Side-chain replacements in a minibinder for holo-[acyl-carrier-protein] synthase

The target was holo-[acyl-carrier-protein] synthase from Streptomyces.

Target sequence: MTSGRPVGVGLDVLDRDELKRLVTRGWFLRYCYAPEEIEQARALQGVRRLEYLAGRFAAKEAVLKALGRGLLQGVAPRNIRVERAADGSPRVELRGEAARVASRRTVRVSITHKKTVVAAAALLVQPE

Starting binder sequence: NFLFILFSKISNESSKKLMIELEKDIKEIRKFVKGDNGEGNEEEDEIDVFIFVKIVLRQILDNQ

All structures and binding outcomes here are computer predictions, and none was measured.

Step 1. The replacements L22I and V33W were predicted to be harmful relative to the starting binder, which served as the template, or best design so far. In the binder's second helix, L22 had made no consistent target contact, while V33 had rested against target W27. The variant could not be placed reliably. Tryptophan may have been too bulky beside W27, but the replacements were not tested separately.

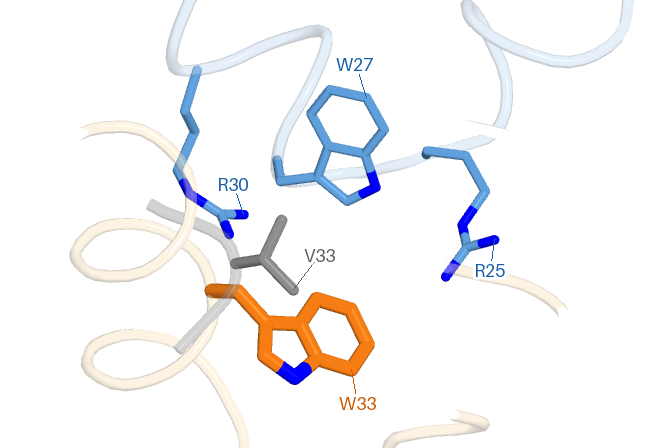
V33W near target R25, W27 and R30, with the old side chain gray, the new one orange and target residues blue. In every panel, a dashed line is a polar contact in that particular model; the description keeps to bonds found in a majority of the models.

Step 2. Pairing L22F with D48N was predicted to be harmful. Binder D48, in the third helix, had formed salt bridges with target R21 and R25. Asparagine keeps roughly the shape of aspartate but lacks its charge, which may explain why no convincing binding position emerged.

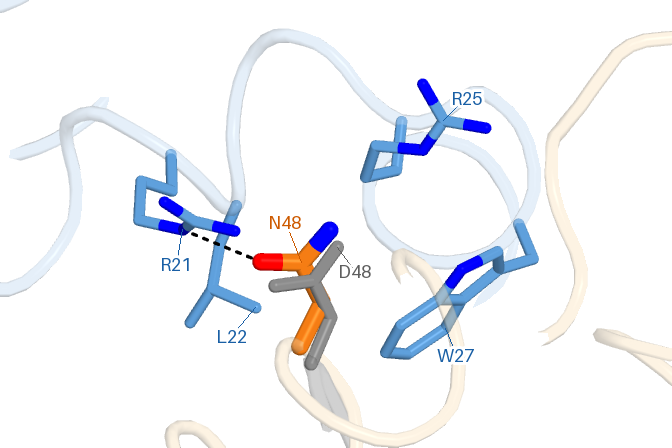
D48N with target R21, L22, R25 and W27.

Step 3. For L18M with D48E, the prediction was harmful, and the binder's placement was uncertain. Binder L18 had lacked a regular target partner. Glutamate preserved the charge at position 48 but added a methylene group, so if this replacement was responsible, the target arginines favored a particular reach as well as a negative charge.

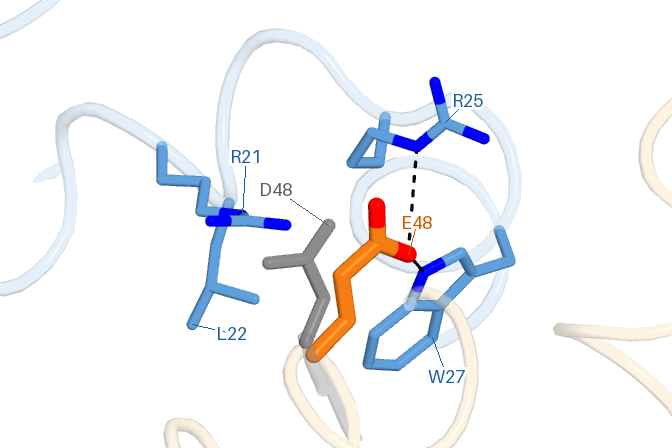
D48E with target R21, L22, R25 and W27.

Step 4. E44D and I60M, both in the third helix, were predicted to be harmless but brought no gain, so the template was retained. Either acid at position 44 only grazed target R21 and R25. At position 60, a faint contact with target L71 gave way to an equally faint one with G70.

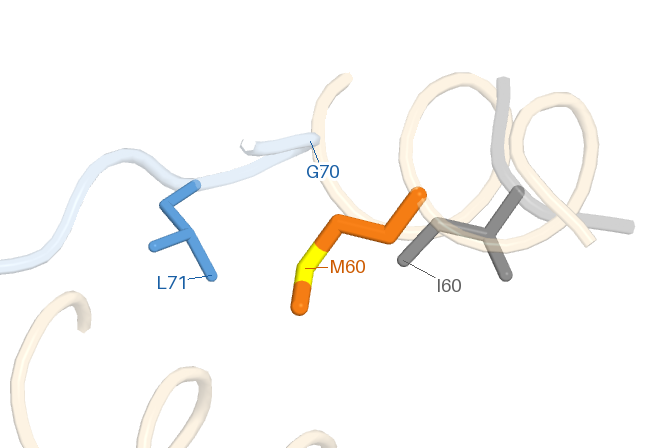
I60M beside target G70 and L71.

Step 5. The combination of E44G and F52D was predicted to be very harmful. Binder E44 had been peripheral, but F52 had nestled among target L22, W27, F28, Y31, C32, F57 and L72. No reliable complex was obtained. A charged group in this hydrophobic pocket was the likely cause, although glycine may also have loosened the helix.

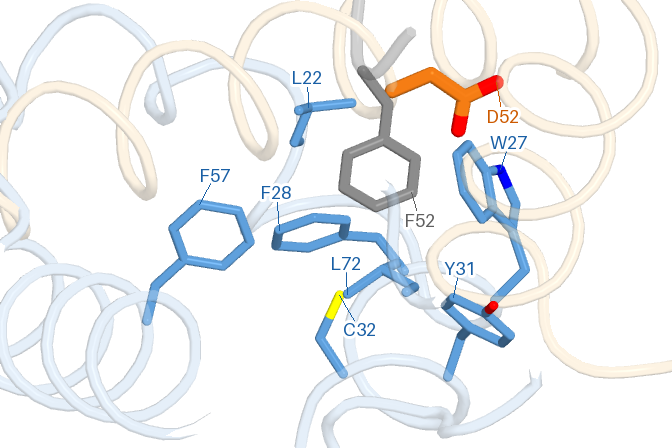
F52D among target L22, W27, F28, Y31, C32, F57 and L72, with the variant superimposed on the earlier design's pose.

Step 6. L18Y with I29L was predicted to be harmless, and the template stood. Binder Y18 reached target Q73, while position 29 kept target W27 and exchanged Y31 for L72. Elsewhere, binder D48 met target L22 and binder E28 left target Y31. These gains and losses apparently balanced.

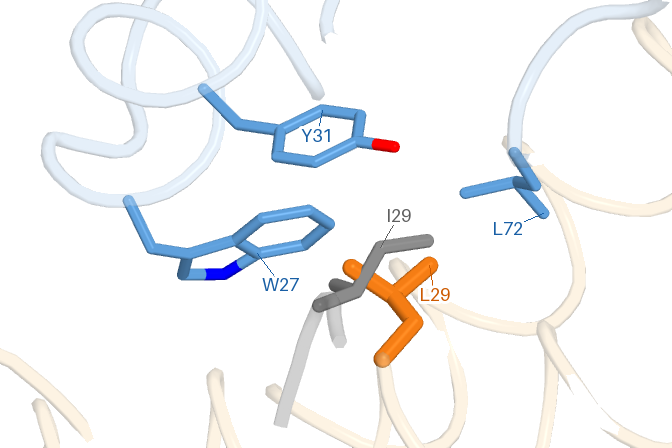
I29L with target W27, Y31 and L72.

Step 7. Introducing R58K and Q64R was predicted to be harmless, with no advantage over the template. Binder R58 had formed a salt bridge with target E18, which the shorter lysine scarcely reached. The terminal residue 64 made no lasting contact in either form. The salt bridge therefore seemed dispensable here.

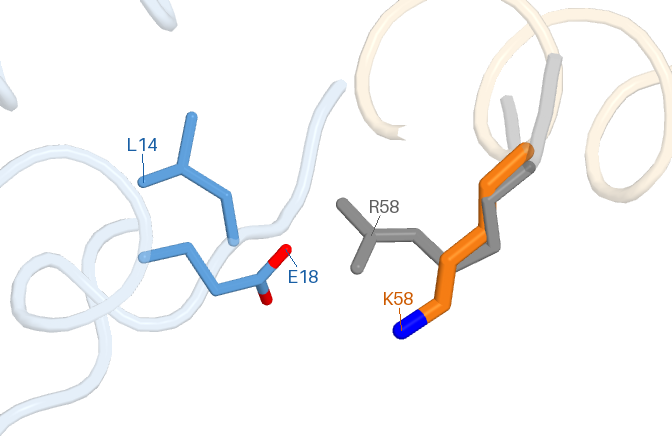
R58K near target L14 and E18.

Step 8. I29Q with D36M was predicted to be harmful. Binder I29 had lain against target W27 and Y31, and binder D36 had formed a salt bridge with target R30. The variant had no dependable binding position. A polar amide may have suited the two aromatic rings poorly, but its effect could not be separated from that of the methionine.

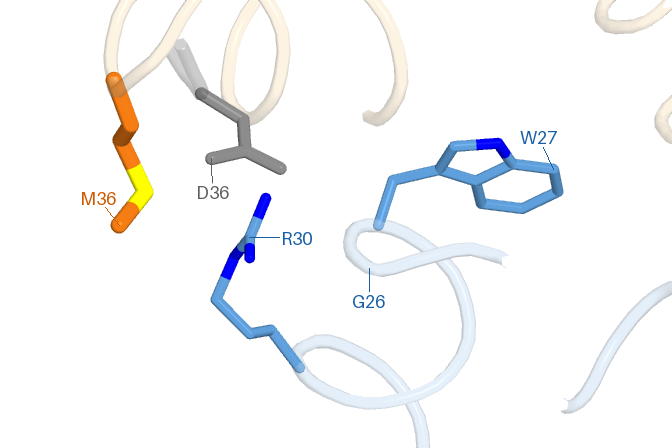
D36M with target G26, W27 and R30.

Step 9. The neighboring replacements D48V and V49A were predicted to be harmful, and the complex could not be modelled with confidence. Valine at 48 could not pair with target R21 and R25, and alanine at 49 offered less surface to target W27. Every replacement of D48 had now accompanied a setback, though always alongside another change.

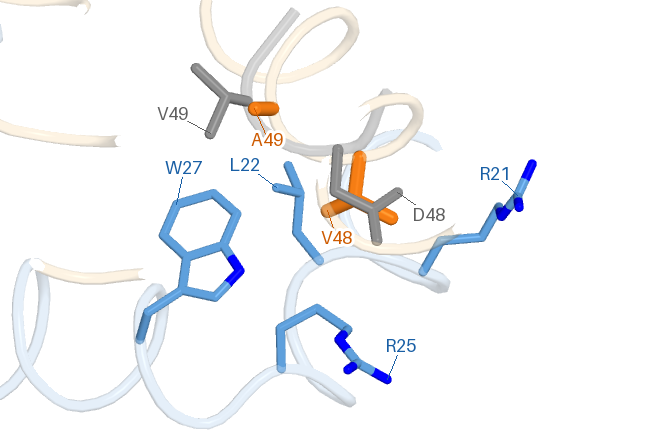
D48V and V49A with target R21, L22, R25 and W27.

Step 10. Together, L22F and E44D were predicted to be helpful, and the variant became the template. Binder F22 reached target L71, and D44 formed a salt bridge with target R21, which E44 had only brushed. Binder D25 also gained a hydrogen bond to the backbone of target G74. Neither replacement could be credited alone, but this tolerance of F22 pointed to D48N as the liability in step 2.

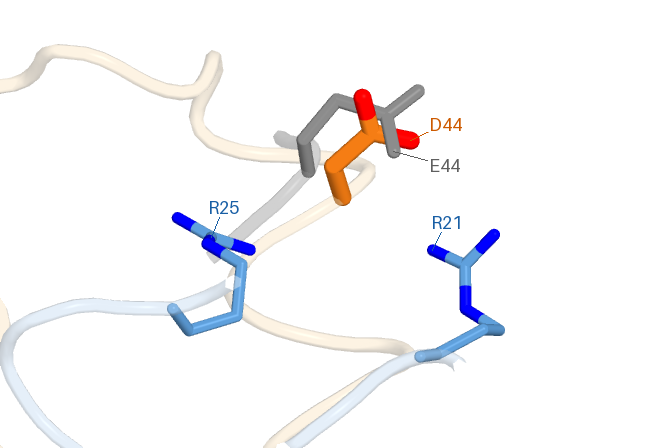
E44D beside target R21 and R25.

Step 11. D45T alone was predicted to be helpful and was carried forward. A salt bridge from this third-helix position to target R25 became a hydrogen bond, while binder D48 settled against target R21 and binder V56 against target L72. With acids already at 44 and 48, a neutral polar residue may have eased the crowding of negative charge.

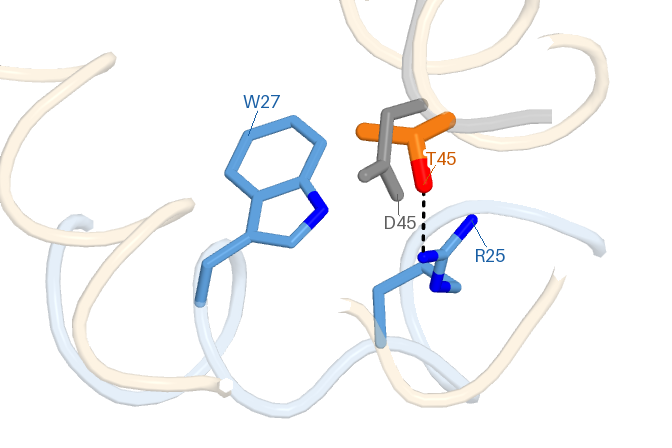
D45T with target R25 and W27.

Step 12. The single replacement F32E was predicted to be very harmful. Binder F32, in the second helix, had lain against target W27, R30 and Y31. Glutamate kept the W27 contact and a backbone hydrogen bond to R30, and even added a salt bridge to R30, but it lost Y31. The ion pair apparently could not compensate for the ring's broad nonpolar surface.

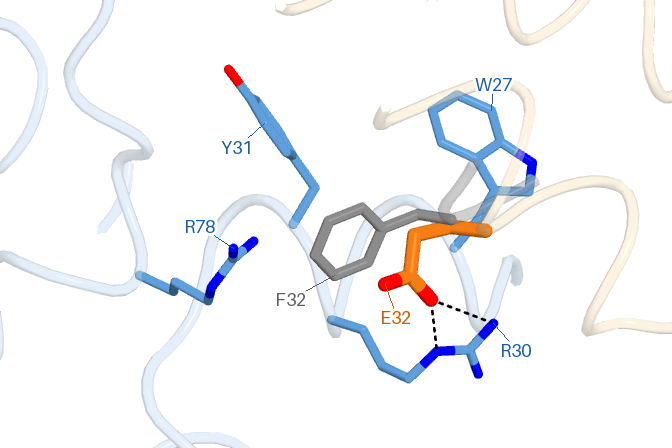
F32E with target W27, R30, Y31 and R78.

Step 13. For D25M with D44Q, the predicted effect was harmful. Binder D25 had touched target L72 and Q73 and hydrogen-bonded to the backbone of Q73 and G74, whereas methionine only skimmed L72. At position 44, the salt bridge to target R21 gave way to a backbone hydrogen bond. The binder shifted, perhaps because two polar anchors had been lost.

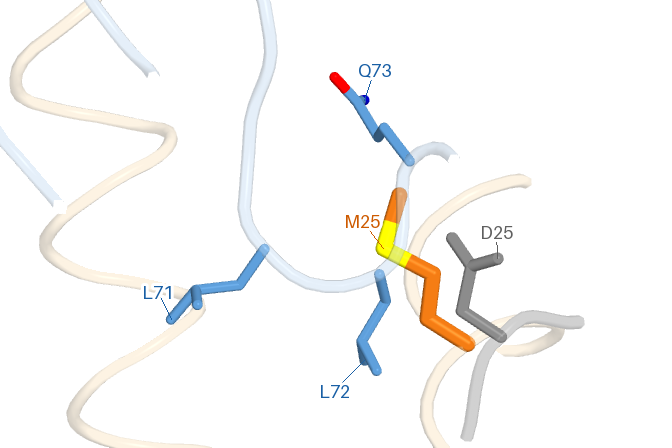
D25M near target L71, L72 and Q73, with the old binder superimposed on the new pose.

Step 14. D44Q by itself was predicted to be harmful. Glutamine still touched target R21 but could not form a salt bridge, and binder D48 lost its close packing with target R21 and L22. This comparison suggested that the short acid at 44 helped seat the third helix.

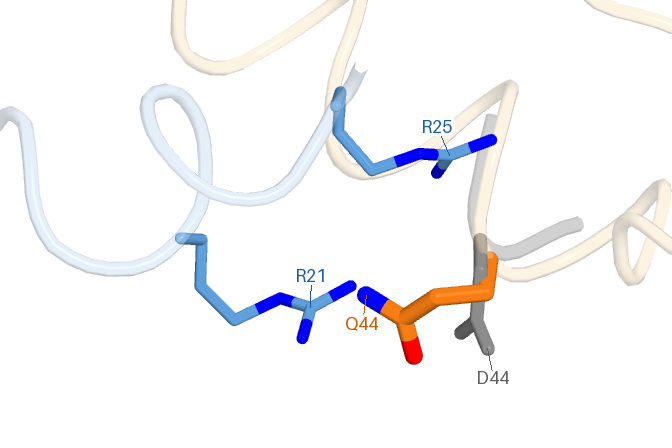
D44Q beside target R21 and R25.

Step 15. Combining K9I with F32E was predicted to be harmful. Position 9, in the first helix, had no regular target contact before or after. Binder E32 again formed a salt bridge with target R30 and lost target Y31. The setback was smaller than in step 12, for reasons the contacts left unclear.

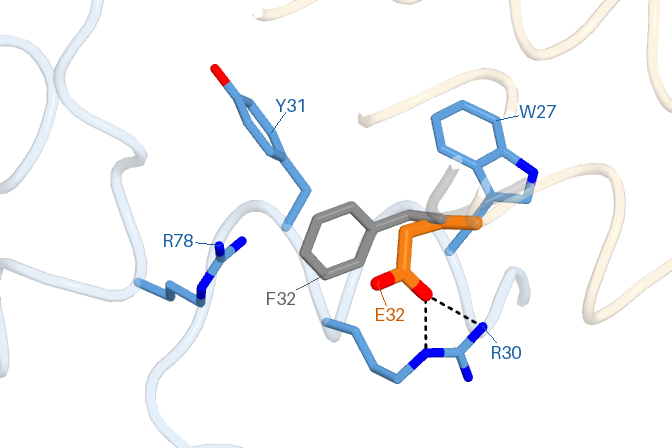
F32E with target W27, R30, Y31 and R78.

Step 16. L3Q was predicted to be very harmful. Neither side chain at this first-helix position engaged the target, yet the salt bridge between binder D44 and target R21 disappeared and several other contacts rearranged. No direct contact explained the result; leucine may have supported the binder's own fold.

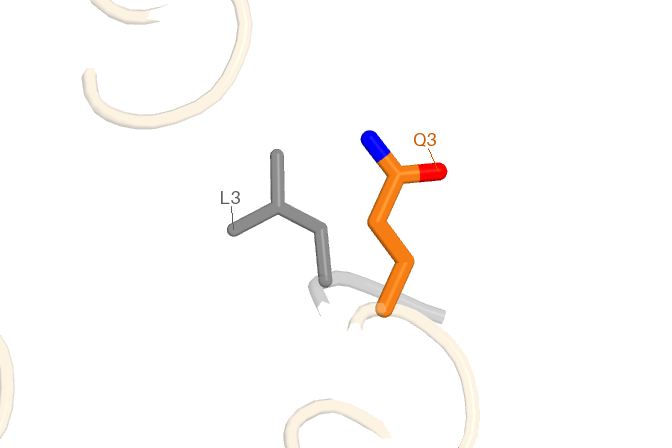
L3Q, with no target residue close enough to be drawn.

Step 17. F22L with I29L was predicted to be helpful and gave a new template. Position 22, by now only marginally in contact, returned to its original leucine. Position 29 moved from target W27 and Y31 to L72. Binder D48 gained a hydrogen bond to target W27, binder D44 a salt bridge to target R25, and binder I47 a contact with target R21. Since I29L had brought no gain in step 6, any benefit from it probably depended on the surrounding sequence.

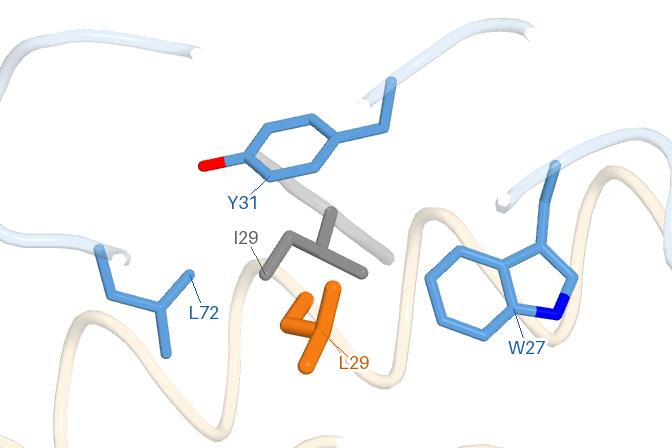
I29L with target W27, Y31 and L72.

Step 18. V33I and D36Y were jointly predicted to be helpful, and both were kept. Isoleucine preserved the contact with target W27 with slightly more bulk. Tyrosine gave up the aspartate's salt bridge to target R30 and its hydrogen bond to the W27 backbone, and instead lay across G26, W27 and R30. Broader coverage of this patch may have outweighed the lost polar bonds, though neither replacement was isolated.

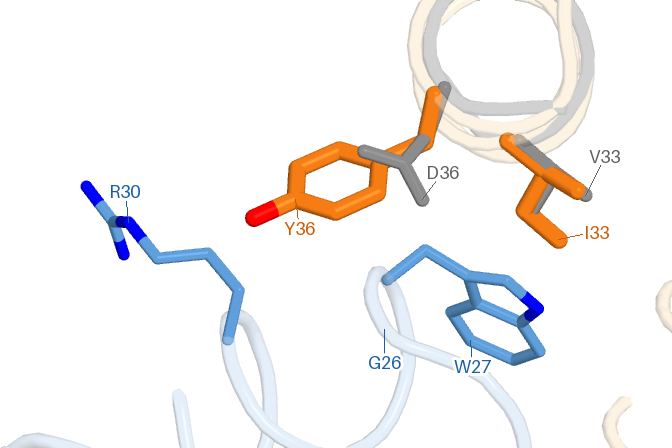
D36Y and V33I with target G26, W27 and R30.

The design from step 18 was the best overall, carrying I29L, V33I, D36Y, E44D and D45T. Its interface was modelled with confidence, and its predicted binding was far better than that of the starting binder.

Final binder sequence: NFLFILFSKISNESSKKLMIELEKDIKELRKFIKGYNGEGNEEDTEIDVFIFVKIVLRQILDNQ

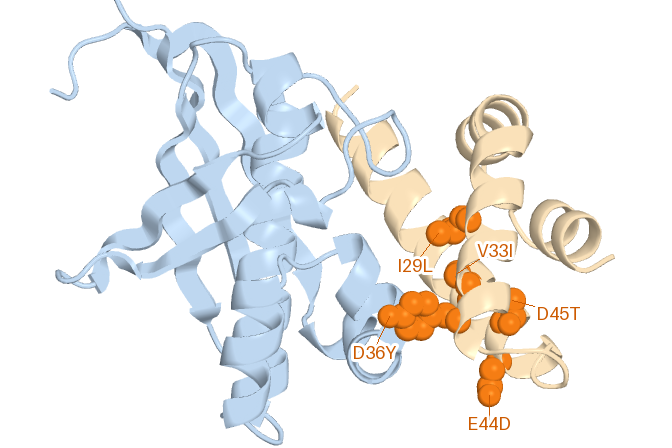
The final complex, with the target pale blue, the binder pale orange and side chains that differ from the start as orange spheres.

For this target, the predictions favored a hydrophobic center with carefully placed acids beside it. Binder F52 filled the pocket lined by target L22, W27, F28, Y31, C32, F57 and L72, flanked by binder I51, I55 and V56. Binder F32, I33 and Y36 covered the surface around target W27, and binder L29 met target L72. Aromatic rings suited positions 32, 36 and 52, and medium-sized aliphatic side chains suited 29 and 33. Opposite target R21 and R25, the preferred arrangement was aspartate at binder 44 and 48, with neutral threonine at 45.

The predictions argued most directly against glutamate at binder 32, glutamine at 44 and glutamine at the remote position 3. Paired replacements also warned against a charge at 52, any substitute for D48, a polar residue at 29 and tryptophan at 33. Salt bridges were favored at the target's R21 and R25, whereas near R30 the better designs relied on aromatic packing.